A methionine sat in the middle of our site, on a helix of a UrcA family protein from Asticcacaulis, with hydrophobic neighbours beside it and charged residues to either side. Facing it was a nanobody.

Here was the target: MSRRLALSALLAFLTPMSAHADTAFNDAVLRYEINMKNVEVQVTGAATQAQLGQDAAACAALKEAIKSYDYALGSLDMAEKAPANPADKPRPTKEQFETARQDIRDKKAMFAPIVEESCNRAKVK

And here was the starting binder: QVQLQESGGGLVQAGGSLRLSCVASGRINSNYIMVWFRQAPGKERKFVAAIFRSRTYYAESVKGRFTISRDNAKNTVHLQMNSLKPEDTAVYYCHSFDLLQNQDYWGKGTQVTVSS

Backbone model:
Amino acid sequence: MSRRLALSALLAFLTPMSAHADTAFNDAVLRYEINMKNVEVQVTGAATQAQLGQDAAACAALKEAIKSYDYALGSLDMAEKAPANPADKPRPTKEQFETARQDIRDKKAMFAPIVEESCNRAKVK
Amino acid sequence: QVQLQESGGGLVQAGGSLRLSCVASGRINSNYIMVWFRQAPGKERKFVAAIFRSRTYYAESVKGRFTISRDNAKNTVHLQMNSLKPEDTAVYYCHSFDLLQNQDYWGKGTQVTVSS
């Protein structure tokens, strides 16, 4: 159920020439989703590069993941502030927005020391 | 699917020690980051310590006093807390993050209270 609903929402964003469905809210949600997907790609890539001993590549990927978390936070802010539009997809509640923000903050806090260690390895070794 | 259960919290006097445990009910392999967070009343949840493969990481406020460790045979993570201070009073949460599946799990938390 949840995976099917998420895929349907993504496909709705990709329909071309639904110009009246392109709202400030829908755009911000799409940007959030893109940035969260990029985090997944960069974190997975960093883990692979670290396992291969490629510390410079792992460091760069982790830094990019942190940037993508920051862009996702900005996108959540834009989505929450967006003016209401009849073409908007269903809006999250205030609690759902804050839960999404807290998840990103927890992940950034978890990754911060890992980024530091990975990037130090890239410099001194 | 991973479920996490913390234990070992309680009341202790300043300067004392406690050992927290987090037992996982699902498979935890080398691609999991295991983390302790804490949340004091009225404050945001904060990172305490993490263990990933052979490496450990600590918040500056707990370095030298807290030790995170992992027992893979028992599927358990521990947080040894020494030299406890009143400012360590919080609900402590176990958290796991699967790097490959990009999935995370949270325990329900265990209360630690440090009296002066």

Every structure and outcome you will hear about was computed, with no affinity measurement behind it. Numbering runs sequentially along each chain, without an antibody scheme.

That methionine, target Met110, lay against binder Ile33, Val35, Phe47 and Phe97. Each mutant carried replacements in the binder and was compared with the baseline, the best design up to that point.

We began with p.Ile33Trp + p.Arg55Trp. Ile33, in CDR1, rested on target Met110, Phe111 and Ile114, while Arg55, in CDR2, formed a salt bridge with target Glu117. Placed in the baseline, the pair shifted predicted binding very unfavorably. No reliable bound arrangement emerged, so crowding by the bulky rings was only a guess.

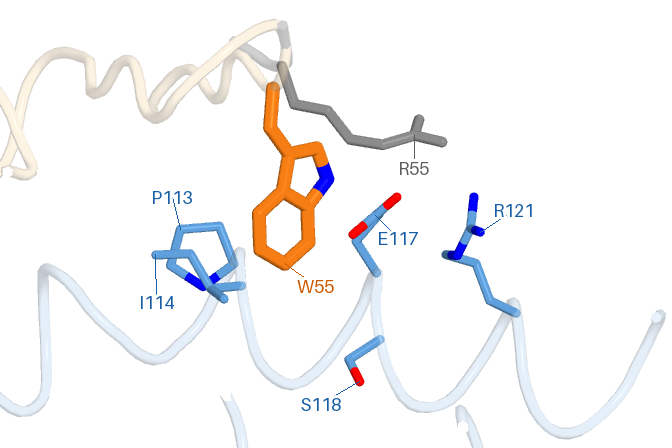
Binder p.Arg55Trp, overlaid on the earlier design's pose near target Glu117 and Arg121, with the old side chain gray, the new one orange and target residues blue. Here and below, any dashes link polar atoms that lie close in one sampled model; a bond that most other predictions lack is treated as absent in the text.

Next, p.Ile33Leu + p.Arg55Gly altered the same hydrophobic contact and salt bridge. According to the structural model, binding decreased sharply. Leu33 kept the isoleucine's partners, but Gly55 made no lasting contact, and binder Asn102 lost its hydrogen bond to target Glu40. Either the missing side chain or leucine's different branching could have been responsible.

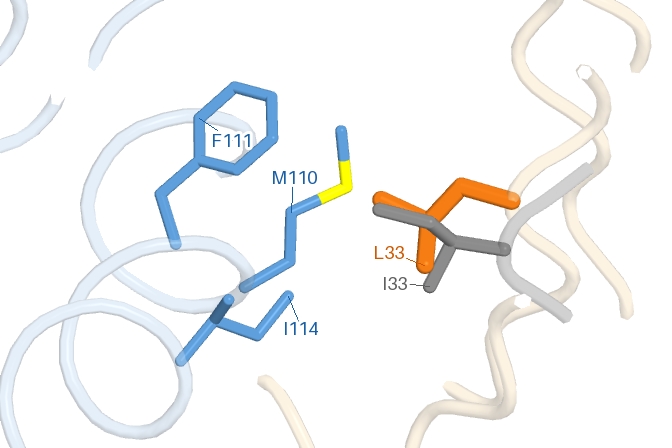
Binder p.Ile33Leu beside target Met110, Phe111 and Ile114.

In p.Ile33Trp + p.Phe97Tyr, both original residues touched target Met110 and Phe111, and Phe97, in CDR3, also met target Lys107. Introducing the pair greatly decreased predicted affinity. The binder shifted, leaving Trp33 on target Val43, Phe111 and Ile114, and Tyr97 on Lys107 alone. Both had left the methionine, perhaps because added bulk and a hydroxyl fitted that greasy patch poorly.

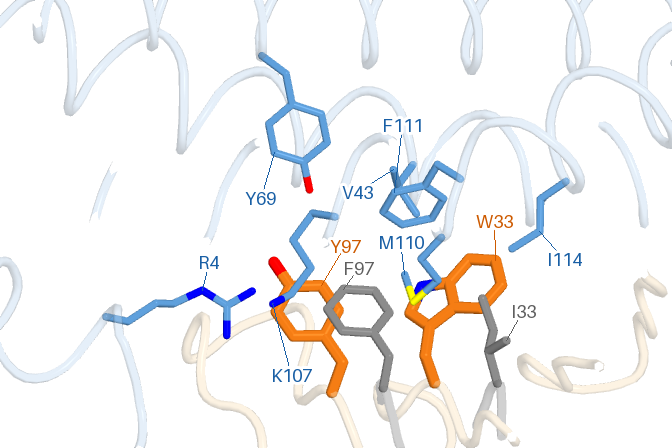
Binder p.Ile33Trp + p.Phe97Tyr among target Val43, Lys107, Met110 and Phe111.

Then came p.Val35Met + p.Arg55Asp. Val35, in CDR1, touched target Met110, and Arg55 paired with target Glu117. The prediction flagged a possible large affinity loss. The binder could not be placed with confidence, though an aspartate facing a glutamate would plausibly be repelled.

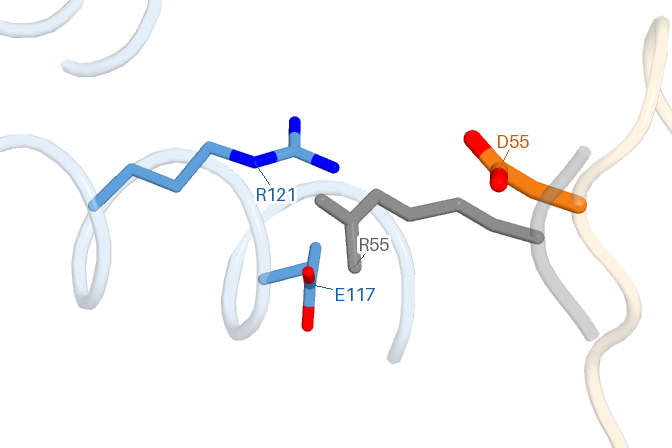
Binder p.Arg55Asp with target Glu117 and Arg121.

The mutant p.Arg53His + p.Leu100Arg took us to the rim, where Arg53 in CDR2 grazed target Gln51 and Leu100 in CDR3 grazed target Thr44. In the baseline, these replacements shifted modelled binding unfavorably. Both new residues made the same glancing contacts, which left the loss unexplained.

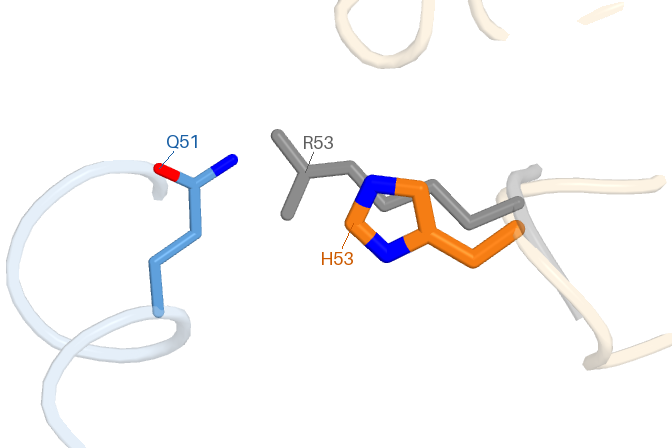
Binder p.Arg53His near target Gln51.

Now consider p.Leu99Ile + p.Asn102Phe, both in CDR3. Leu99 lay against target Val43 and Phe111, and Asn102 hydrogen-bonded to target Glu40. According to the model, binding increased, and this mutant became the baseline. Ile99 met target Ala47, while Phe102 covered target Val39, Glu40 and Val43, its backbone hydrogen-bonding to target Arg4. The ring probably buried more nonpolar helix surface than asparagine could, although neither replacement was tested alone.

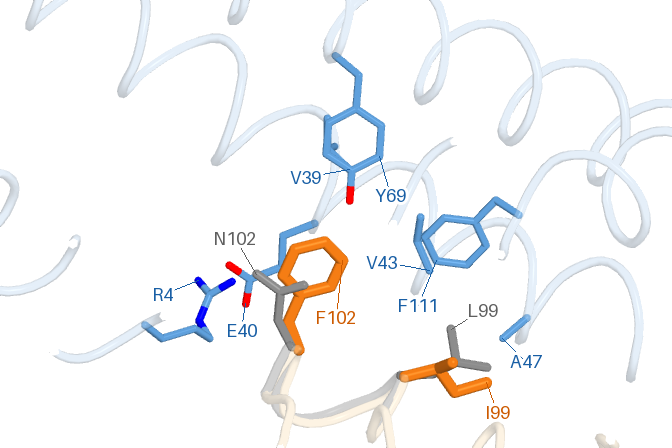
Binder p.Leu99Ile + p.Asn102Phe with target Arg4, Val39, Glu40, Val43 and Ala47.

On that background, p.Phe102Arg + p.Asp104Tyr replaced the new ring and a CDR3 aspartate that was salt-bridged to target Lys107. Introducing them lowered predicted affinity steeply. Arg102 gained a salt bridge to target Glu40 but left the valines, and Tyr104 merely leaned on Lys107. The new charge pair apparently could not repay what had been given up.

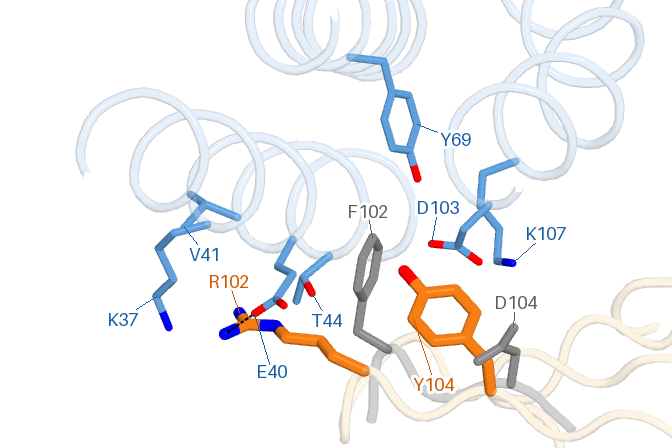
Binder p.Phe102Arg + p.Asp104Tyr near target Glu40, Asp103 and Lys107.

With p.Phe52Glu + p.Asp104Phe, the partner of target Lys107 changed again, along with a CDR2 residue that only brushed target Ile114. The computed flag was a possible major drop in affinity. Glu52 stayed marginal, Phe104 touched target Lys107 and Met110, and binder Ile33 lost that methionine. Hydrophobic contact seemed a poor substitute for the salt bridge, though the added glutamate may also have hurt.

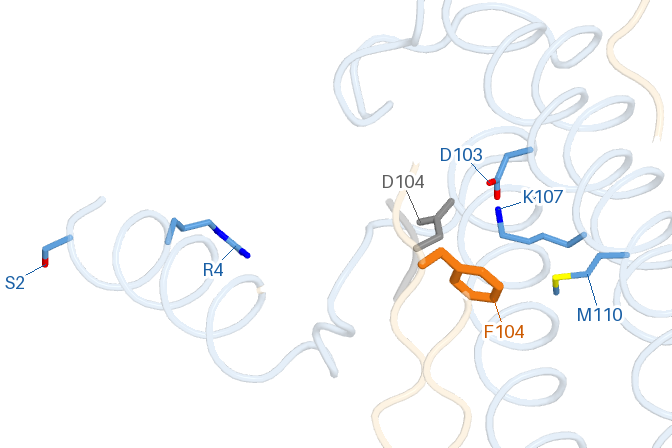
Binder p.Asp104Phe beside target Asp103, Lys107 and Met110.

In p.Tyr57Leu + p.Ile99Arg, the CDR2 tyrosine had spanned target Pro113, Ile114 and Glu117, hydrogen-bonding to the glutamate, and Ile99 had touched target Ala47. Put into the baseline, the pair made predicted binding far weaker. There was no dependable complex to inspect; losing the ring or putting charge on a nonpolar surface might each have contributed.

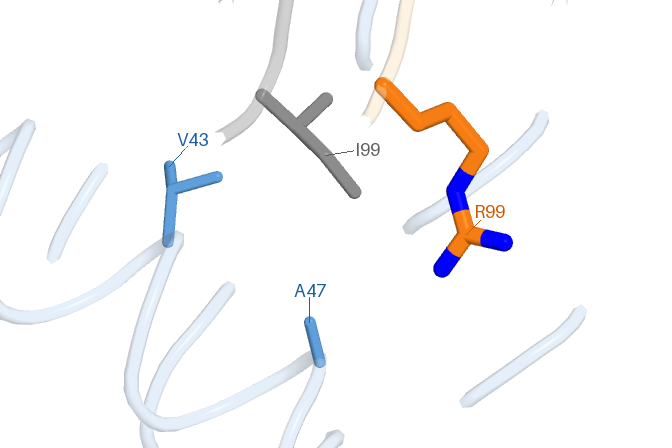
Binder p.Ile99Arg with target Val43 and Ala47.

The mutant p.Val35Met + p.Tyr57Ser changed that same tyrosine and the valine on target Met110. The structural model indicated a large decrease in binding. Met35 still reached Met110, but Ser57 kept only target Pro113, and binder Trp106 came away from target Asp106. Serine was probably too short to do the tyrosine's job, though Met35 could have shared the blame.

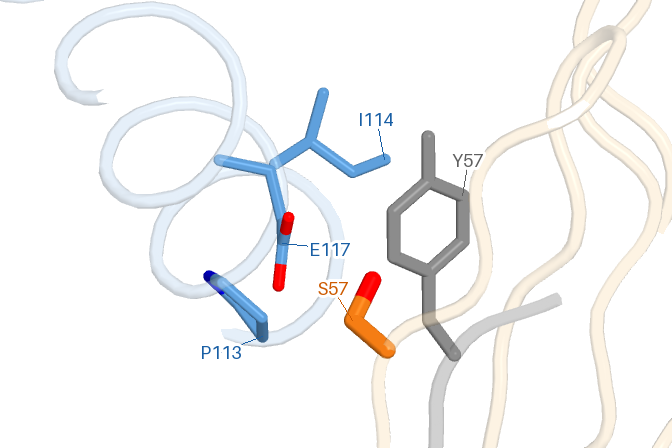
Binder p.Tyr57Ser with target Pro113, Ile114 and Glu117.

What about p.Phe97Trp + p.Asp104Glu? Phe97 sat on target Lys107, Met110 and Phe111, and Asp104 paired with that lysine. Introducing these replacements decreased expected affinity. Trp97 added target Val43 and Glu104 kept the salt bridge, but binder Ile33 lost target Ile114, and binder Phe102 lost target Val39. The larger side chains may have nudged other contacts apart.

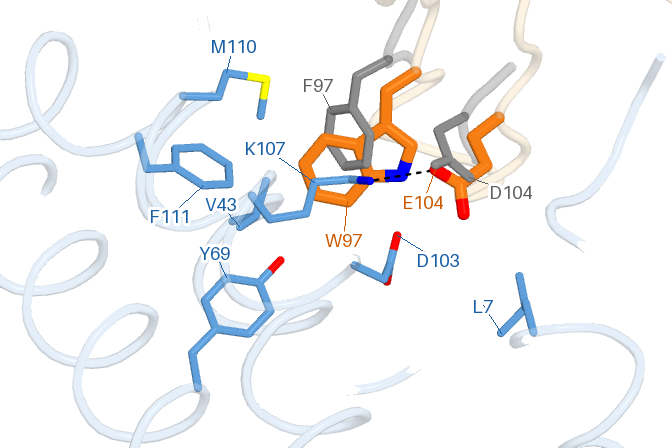
Binder p.Phe97Trp + p.Asp104Glu among target Val43, Lys107, Met110 and Phe111.

Next, p.Arg55Gly + p.Asp104Leu replaced the charged partners of target Glu117 and Lys107. The prediction raised a flag for a possible severe affinity loss. No trustworthy pose was found, so I could only suspect the loss of both salt bridges together.

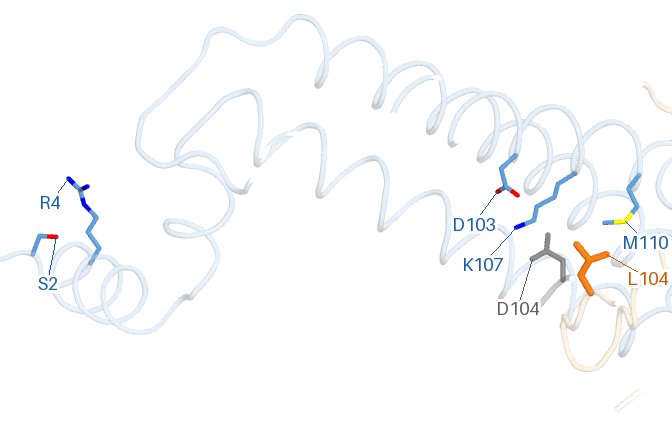
Binder p.Asp104Leu with target Asp103, Lys107 and Met110.

In p.Arg53Ala + p.Arg55Gly, the first arginine had skimmed target Gln51 and the second had bridged to target Glu117. Placed in the baseline, the pair moved computed binding in the unfavorable direction. Neither small residue held a steady contact, suggesting that something useful had been removed with nothing offered in return.

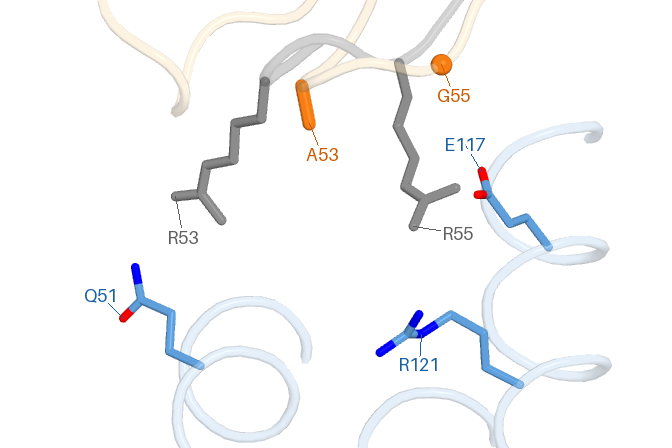
Binder p.Arg53Ala + p.Arg55Gly with target Gln51, Glu117 and Arg121.

Then came p.Arg55Ser + p.Gln101Arg. Arg55, while paired with target Glu117, also lay near the like charge of target Arg121; Gln101, in CDR3, had no regular partner. According to the model, binding increased, and this became the baseline. Ser55 hydrogen-bonded to Glu117, plausibly keeping a polar link without the repulsion. Arg101 made no lasting contact, but an indirect contribution remained possible.

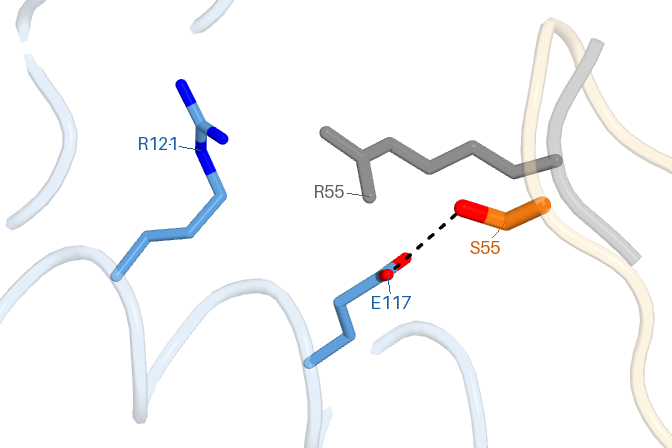
Binder p.Arg55Ser beside target Glu117 and Arg121.

The mutant p.Ile33Leu + p.Ser55Thr changed that serine and the isoleucine on target Met110, Phe111 and Ile114. Introducing it greatly reduced predicted affinity. Leu33 kept those partners, but the binder shifted: Thr55 met target Pro113 and Glu116 instead of Glu117, and binder Tyr57 lost Ile114. Small differences in branching at either position may have reseated the interface.

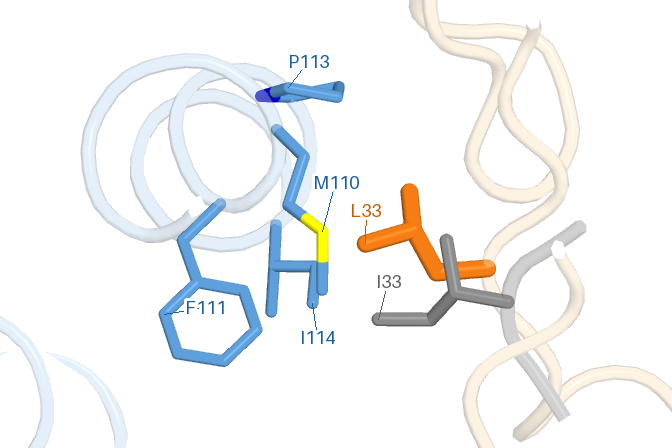
Binder p.Ile33Leu with target Met110, Phe111, Pro113 and Ile114.

In p.Tyr32Phe + p.Phe102Asn, the CDR1 tyrosine had no steady partner, while Phe102 covered target Val39, Glu40 and Val43. The model flagged a possible affinity loss. Phe32 stayed out of contact, Asn102 retained only Glu40, and binder Asp104 no longer nestled against target Lys107. This again suggested that the ring at 102 was useful.

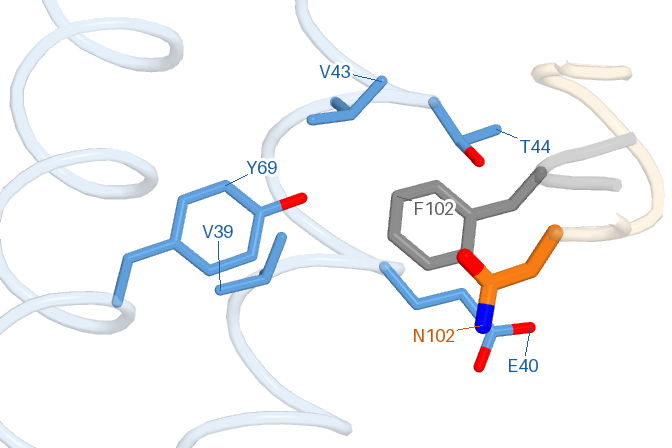
Binder p.Phe102Asn beside target Val39, Glu40 and Val43.

So the best design carried p.Arg55Ser + p.Leu99Ile + p.Gln101Arg + p.Asn102Phe, and it was predicted to bind far better than the start.

Its sequence was: QVQLQESGGGLVQAGGSLRLSCVASGRINSNYIMVWFRQAPGKERKFVAAIFRSSTYYAESVKGRFTISRDNAKNTVHLQMNSLKPEDTAVYYCHSFDILRFQDYWGKGTQVTVSS

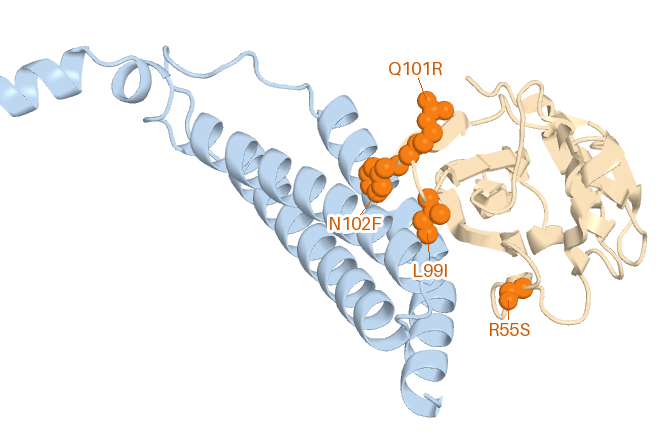
The whole final complex, with the target pale blue, the binder pale orange and the side chains that differ from the start as orange spheres.

What, then, did this target want? The predictions favored a closely fitted hydrophobic centre, with binder Ile33, Val35, Phe47 and Phe97 around target Met110, and binder Tyr57 across target Pro113, Ile114 and Glu117. They also favored nonpolar cover from target Val39 to Ala47, supplied by binder Ile99, Leu100 and the aromatic Phe102.

Around that centre, they favored an aspartate at binder position 104 for target Lys107, and a small hydrogen-bonding serine at 55 for target Glu117. The binder's framework Glu44 and Arg45 paired with target Arg105 and Asp106, and its Phe37 and Trp106 also met Asp106, though none of these was varied.

Because replacements always came in pairs, the warnings were tentative. In the binder, the predictions favored avoiding extra bulk or altered branching at 33, 35 and 97, a smaller residue at 57, glycine at 55, an uncharged residue at 104, and polar or charged side chains at 99 and 102.